Researcher: The target is a PH domain-containing protein from Hirschia, or possibly one domain of it: MPKADMELDRWLKGLTQIIGEVLWRDWDPMDINEDPTSIDVYDPLVPGILRLLLNDAEPSEVADHLWKLEEEDLKLSVSQADTVDAANMLVNETHIYMDEHPQPNTYK

The starting binder is a nanobody: QVQLVESGGGLVQAEGSLRLSCLVSGDLFVPAVLGWYRQAPGKQREFVARIAILDVTEYADSVRGRFTISKDNSKKTLYLQMGSLQPEDTAVYYCRLLLKGTYWGQGTQVTVSS

Predicted structure:
Amino acid sequence: MPKADMELDRWLKGLTQIIGEVLWRDWDPMDINEDPTSIDVYDPLVPGILRLLLNDAEPSEVADHLWKLEEEDLKLSVSQADTVDAANMLVNETHIYMDEHPQPNTYK
Amino acid sequence: QVQLVESGGGLVQAEGSLRLSCLVSGDLFVPAVLGWYRQAPGKQREFVARIAILDVTEYADSVRGRFTISKDNSKKTLYLQMGSLQPEDTAVYYCRLLLKGTYWGQGTQVTVSS
Repeated sequence: MPKADMELDRWLKGLTQIIGEVLWRDWDPMDINEDPTSIDVYDPLVPGILRLLLNDAEPSEVADHLWKLEEEDLKLSVSQADTVDAANMLVNETHIYMDEHPQPNTYK
Repeated sequence: QVQLVESGGGLVQAEGSLRLSCLVSGDLFVPAVLGWYRQAPGKQREFVARIAILDVTEYADSVRGRFTISKDNSKKTLYLQMGSLQPEDTAVYYCRLLLKGTYWGQGTQVTVSS
């Protein structure tokens, strides 16, 4: 792979890992995060959330997305306050990451 | 309360096939993450396959292409179709369910003779 593509891929993997950690640590609608072997359970959900965050979704848009996942895909009841808190954490952690790690320029 | 009961283990010749079943009793089967693990004598329990959320199937590299995980929601049953079995596949196979905690079955013995 070209070096520029490797930098972008590494940057995306870093953000992907942060999103996965927030979902497992702070969202966890299946209530499984006391078992460390479950750390990757929410990983299939990360690509959709990553897309939202890369397109500068507001916290309310992220919360709506999580709410849809809870009801339609996971078929679980979760407190709206917990869902909003998780969405705010996702946006905040993404902003911190992007401030510390500017997205690589694909022309370099 | 969730209970998991594995069945379908046994003795089979190398290159043979076996189908394991795991019957889940309890409230919810569909939202759970369901999987198979195995433990050979003197070894740590290891991941074999699972059906993750969004029905994404995942396999250990050692079984990819030979084993197929599936489920039947109406029967609340998880399956593991095992093909091209080798002596190294000999183990006790465990069903695992993740939802509101972690639940394990008692296991079923699979023995592959050379």

What is the site like?

Modeller: Target M30, I32, V41, Y42, P44, L45, L74 and L76 offer hydrophobic surface across helices and loops. Alongside are its acidic D31, D35, D40 and D73, polar T37, S38 and S77, and basic K75. Numbering is sequential along each chain, with no antibody scheme. All structures and changes in binding here are predictions, not measurements.

Researcher: What happens with V33Y in the binder's CDR1 and L98N in CDR3?

Modeller: The pair is computed to be strongly unfavorable. V33 rests on target M30 and L98 on target S38, but the mutant cannot be placed reliably. Added bulk or lost hydrophobicity could be responsible.

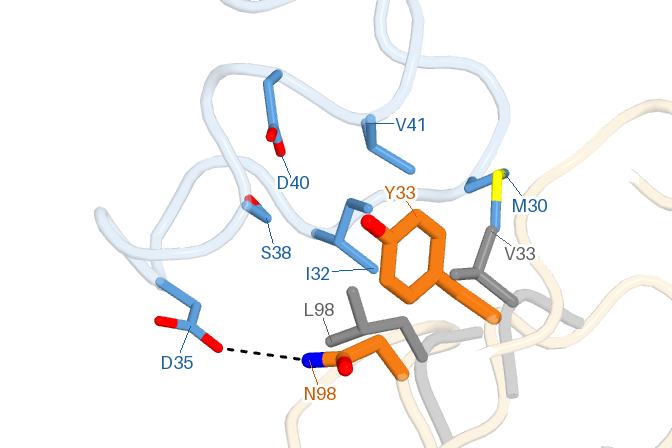
V33Y and L98N, with old side chains gray, new ones orange, and target M30, I32, D35, S38, D40 and V41 blue. In every panel, a dashed line is a polar contact in that particular model; the text counts only contacts that most of the models share.

Researcher: And K100R in CDR3?

Modeller: It is computed to be neutral and is not kept. Either residue hydrogen-bonds to target M30 backbone to backbone, which may explain the indifference. Binder L98 also gains contact with target I32.

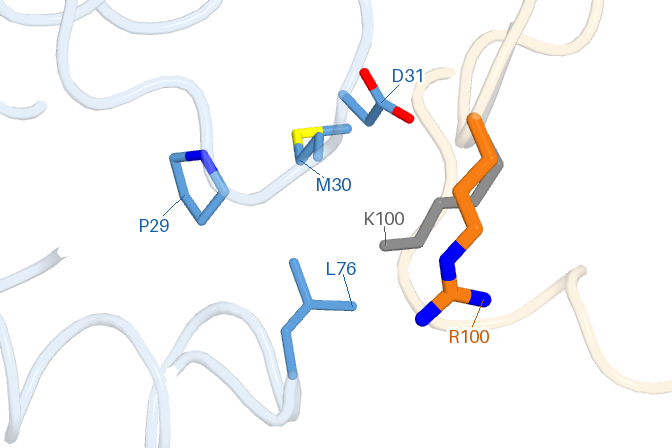
K100R with target P29, M30, D31 and L76.

Researcher: What about L54V in CDR2 with T102S in CDR3?

Modeller: This trial is computed to be unfavorable. The shorter valine keeps target D73 but loses P44 and L45, while serine retains the hydrogen bond to target D35. Binder R96 gains a salt bridge to D35 and L99 reaches target L76, apparently without compensating.

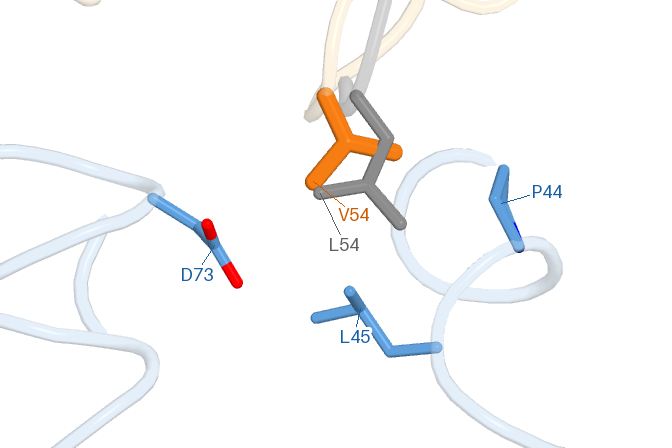
L54V with target P44, L45 and D73.

Researcher: How do A52F in CDR2 and L99Y in CDR3 fare?

Modeller: Together they are computed to be unfavorable. A52 has no steady partner, whereas phenylalanine meets target V41 and P44. Tyrosine keeps leucine's contact with target M30 and adds L76. These gains do not explain the result.

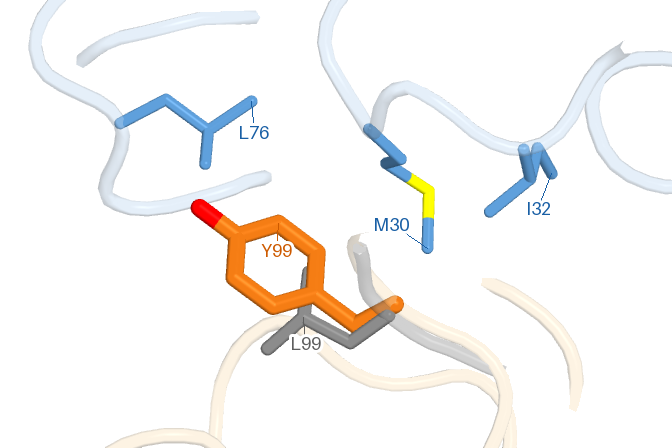
L99Y with target M30, I32 and L76.

Researcher: And R50Y in CDR2?

Modeller: The mutation is computed to be unfavorable. A salt bridge to target D40 becomes a hydrogen bond. Binder V30 and V33 gain contacts with target K75 and V41, respectively, but losing the charge pairing probably costs more.

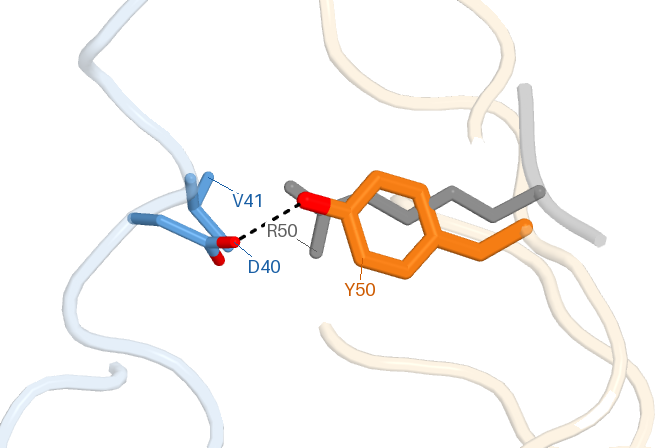
R50Y with target D40 and V41.

Researcher: What does A32I do in CDR1?

Modeller: It is computed to be strongly unfavorable. Alanine only grazes target M30, and isoleucine leaves no dependable model of the complex. There may be little room for a larger side chain.

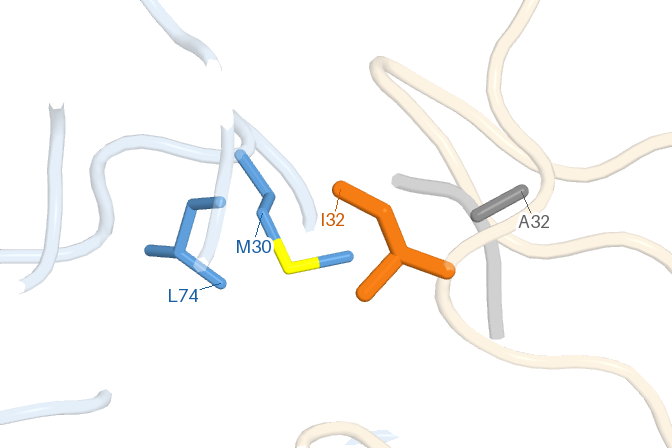
A32I with target M30 and L74.

Researcher: What about P31F in CDR1 with I53M in CDR2?

Modeller: That combination is computed to be very unfavorable. P31 lies against target L76, and I53 nestles among target V41, Y42, P44, L45 and L74. The mutant's placement is uncertain, and neither mutation can be blamed individually.

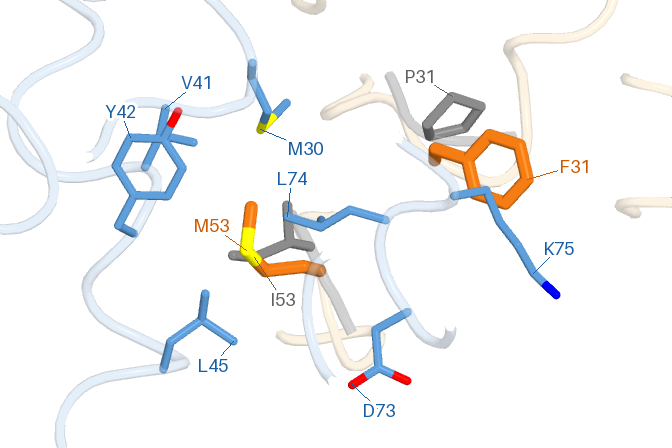
P31F and I53M with target M30, V41, Y42, L45, D73, L74 and K75.

Researcher: And P31E with R96T in CDR3?

Modeller: Predicted binding is essentially unchanged, so neither is kept. Glutamate touches target L76 as proline does, while threonine loses arginine's hydrogen bond to target T37. Binder E58 also no longer sits near the like charge of target D40, possibly offsetting that loss.

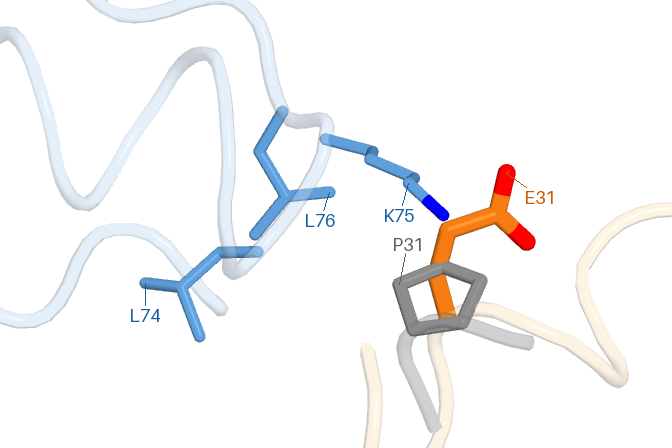
P31E with target L74, K75 and L76.

Researcher: How about P31K with L54V?

Modeller: The pair is computed to be neutral and is set aside. Lysine trades contact with target L76 for a hydrogen bond to the K75 backbone. Valine again loses target P44 and L45. Gains elsewhere, including a salt bridge from binder R96 to target D35, may balance this.

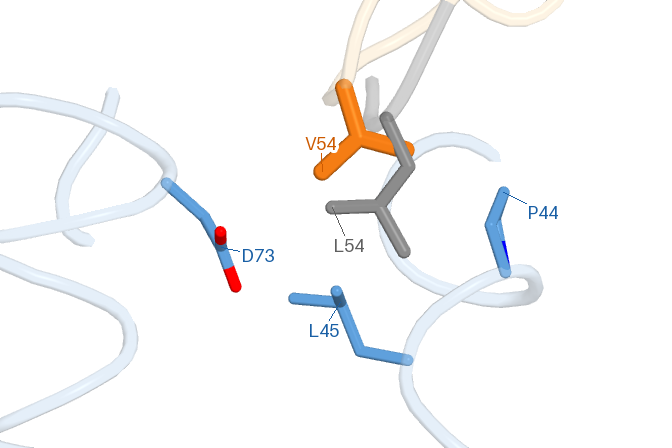
L54V with target P44, L45 and D73.

Researcher: What happens with A32K?

Modeller: It is computed to be strongly unfavorable. Alanine's light touch on target M30 gives way to a complex with no reliable arrangement. Since lysine and isoleucine fare alike, size is a likelier cause than charge.

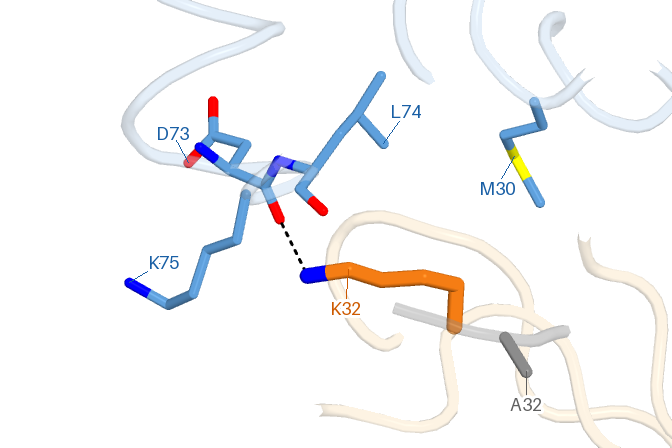
A32K with target M30, D73, L74 and K75.

Researcher: And I53F with G101T in CDR3?

Modeller: This trial is computed to be very unfavorable, and the new contacts cannot be assigned. Phenylalanine might overfill the hydrophobic patch that I53 occupies, or threonine might distort the backbone through which G101 hydrogen-bonds to target D31.

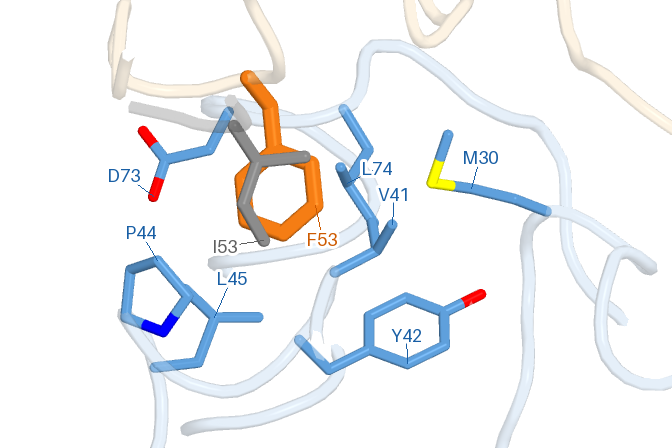
I53F with target M30, V41, Y42, P44, L45, D73 and L74.

Researcher: What does P31Q do?

Modeller: It is computed to be favorable, and this design replaces the start as the running best. Glutamine keeps target L76 and adds K75, while binder L99 also reaches L76. A longer, uncharged side chain may fit this target loop more fully.

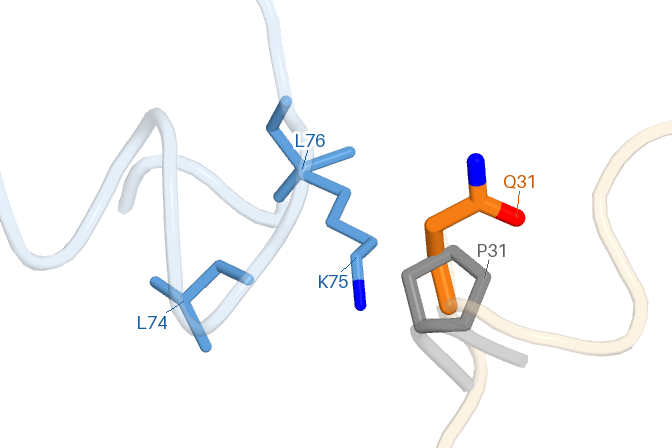
P31Q with target L74, K75 and L76.

Researcher: How do V30S in CDR1 and R96K fare?

Modeller: They are computed to be favorable, and both carry forward. Binder position 30 has no steady partner either way. Lysine keeps the salt bridge to target D35 and hydrogen bond to T37 that arginine makes in the running best. Binder V33 shifts from target M30 to V41, I53 gains target M30, and L98 gains target D35. That repacking may help, but the credit cannot be divided.

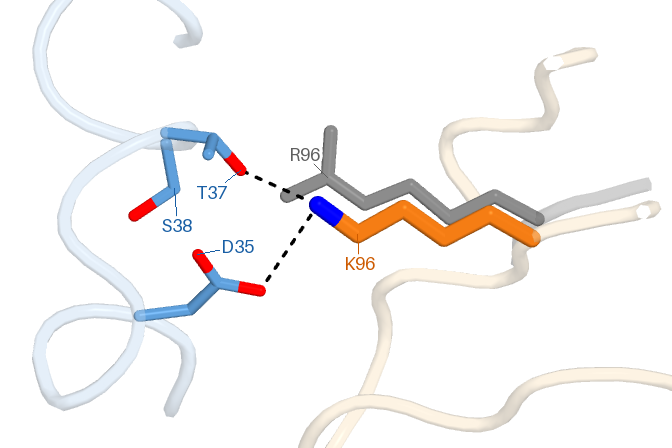
R96K with target D35, T37 and S38.

Researcher: And T102P?

Modeller: Proline there is computed to be unfavorable. It cannot donate a hydrogen bond and only brushes target D35, so losing threonine's bond is a plausible cause. Binder Q31 also exchanges contact with target L76 for a bond to the K75 backbone.

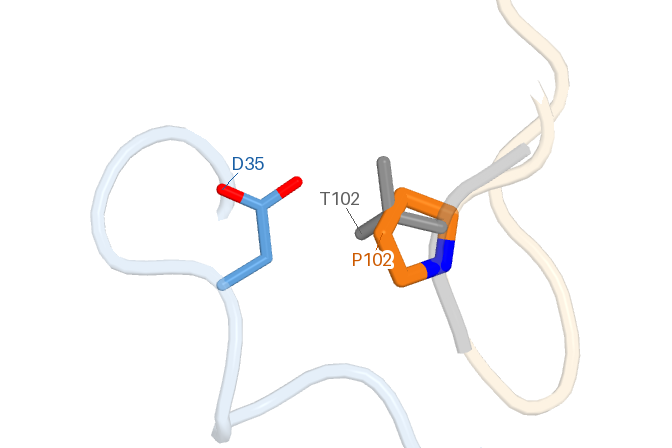
T102P with target D35.

Researcher: What about Q31K with K96R?

Modeller: The combination is computed to be unfavorable. K31 stays against target K75 and bonds to its backbone, but loses L76. R96 retains target D35 and T37, yet binder V33 returns from target V41 to M30 and L98 leaves target D35. Either mutation could contribute.

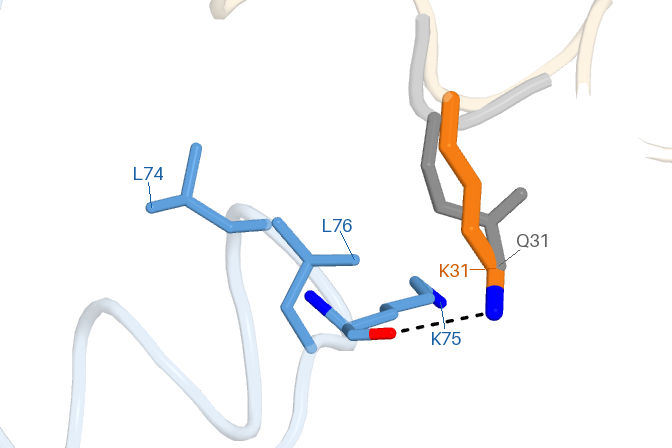
Q31K with target L74, K75 and L76.

Researcher: What happens with E58K in CDR2 and K100R?

Modeller: The pair is computed to be favorable and joins the running best. Lysine replaces a like-charge encounter with target D40 by a salt bridge, while R100 keeps the backbone bond to target M30. Binder I53 loses target P44, and G101 loses its bond to target D31. The charge reversal is the likelier cause, as K100R alone is neutral, though on an earlier design.

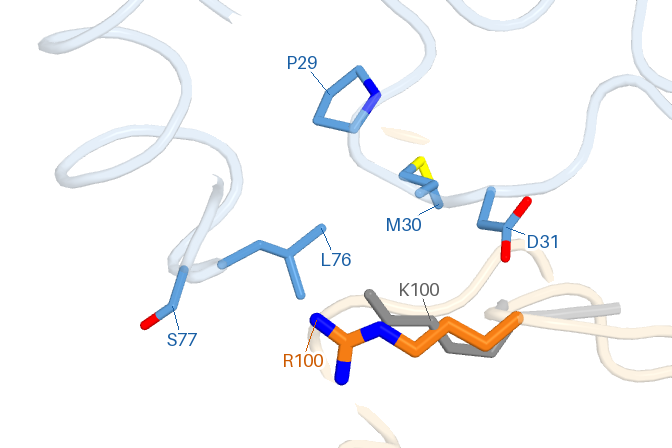
K100R with target P29, M30, D31, L76 and S77.

Researcher: And Q31M with L98S?

Modeller: They are computed to be strongly unfavorable. In the running best, Q31 lies against target K75 and L76 and hydrogen-bonds to the K75 backbone, whereas methionine only skims them. Serine scarcely reaches target D35, where leucine rests, and binder T102 loses its bond to that aspartate. Both loops appear to loosen.

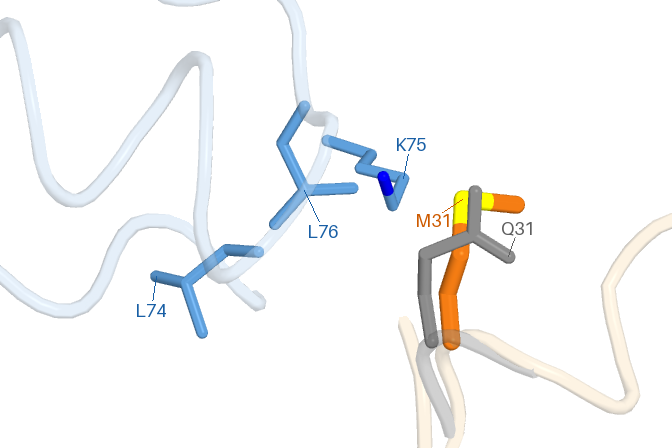
Q31M with target L74, K75 and L76.

Researcher: How about R50N with K58G?

Modeller: This trial is computed to be very unfavorable. The salt bridges to target D40 disappear, along with arginine's hydrogen bond to the target T37 backbone, and neither replacement finds a steady partner. Binder I53 and G101 recover their lost contacts, but the missing positive charge probably outweighs that.

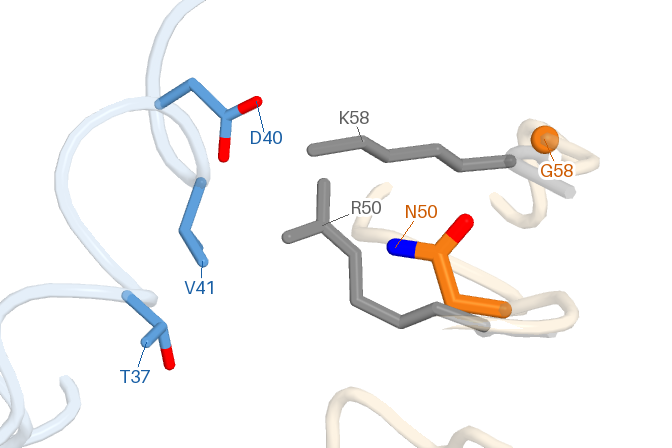
R50N and K58G with target T37, D40 and V41.

Researcher: What does I53T do?

Modeller: It is computed to be unfavorable. Isoleucine sits against target M30, V41, Y42, L45 and L74, while threonine only grazes M30 and L74. It is probably too small and polar for this patch.

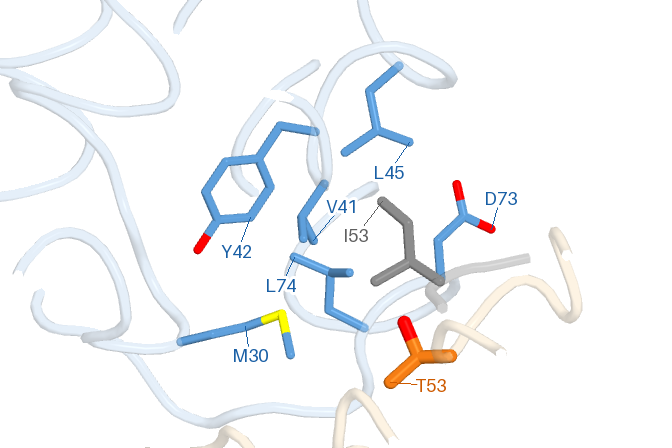
I53T with target M30, V41, Y42, L45, D73 and L74.

Researcher: Which design is best overall?

Modeller: The one carrying V30S, P31Q, E58K, R96K and K100R. It is predicted to bind far better than the start, with a confidently modelled interface. Its sequence is: QVQLVESGGGLVQAEGSLRLSCLVSGDLFSQAVLGWYRQAPGKQREFVARIAILDVTKYADSVRGRFTISKDNSKKTLYLQMGSLQPEDTAVYYCKLLLRGTYWGQGTQVTVSS

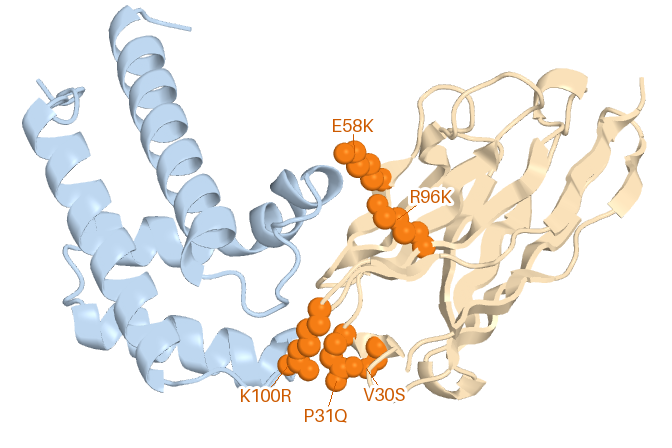
The final complex, with the target pale blue, the binder pale orange and side chains that differ from the start as orange spheres.

Researcher: What does this target want from a binder?

Modeller: The predictions favor positive charge facing its aspartates, with binder R50 and K58 at target D40 and binder K96 at target D35, where T102 adds a hydrogen bond. They favor isoleucine at binder position 53 in the hydrophobic patch, with aliphatic V33, L54, V56, L98 and L99 supplying further contact. Glutamine is the preferred residue tried at binder position 31, against target K75 and L76. Binder position 100 bonds through its backbone and accepts lysine or arginine.

They argue against enlarging binder A32, removing the positive charge facing target D40, making position 53 small and polar, or putting proline at 102. Every trial that adds an aromatic ring is also computed to be unfavorable, though most include another mutation.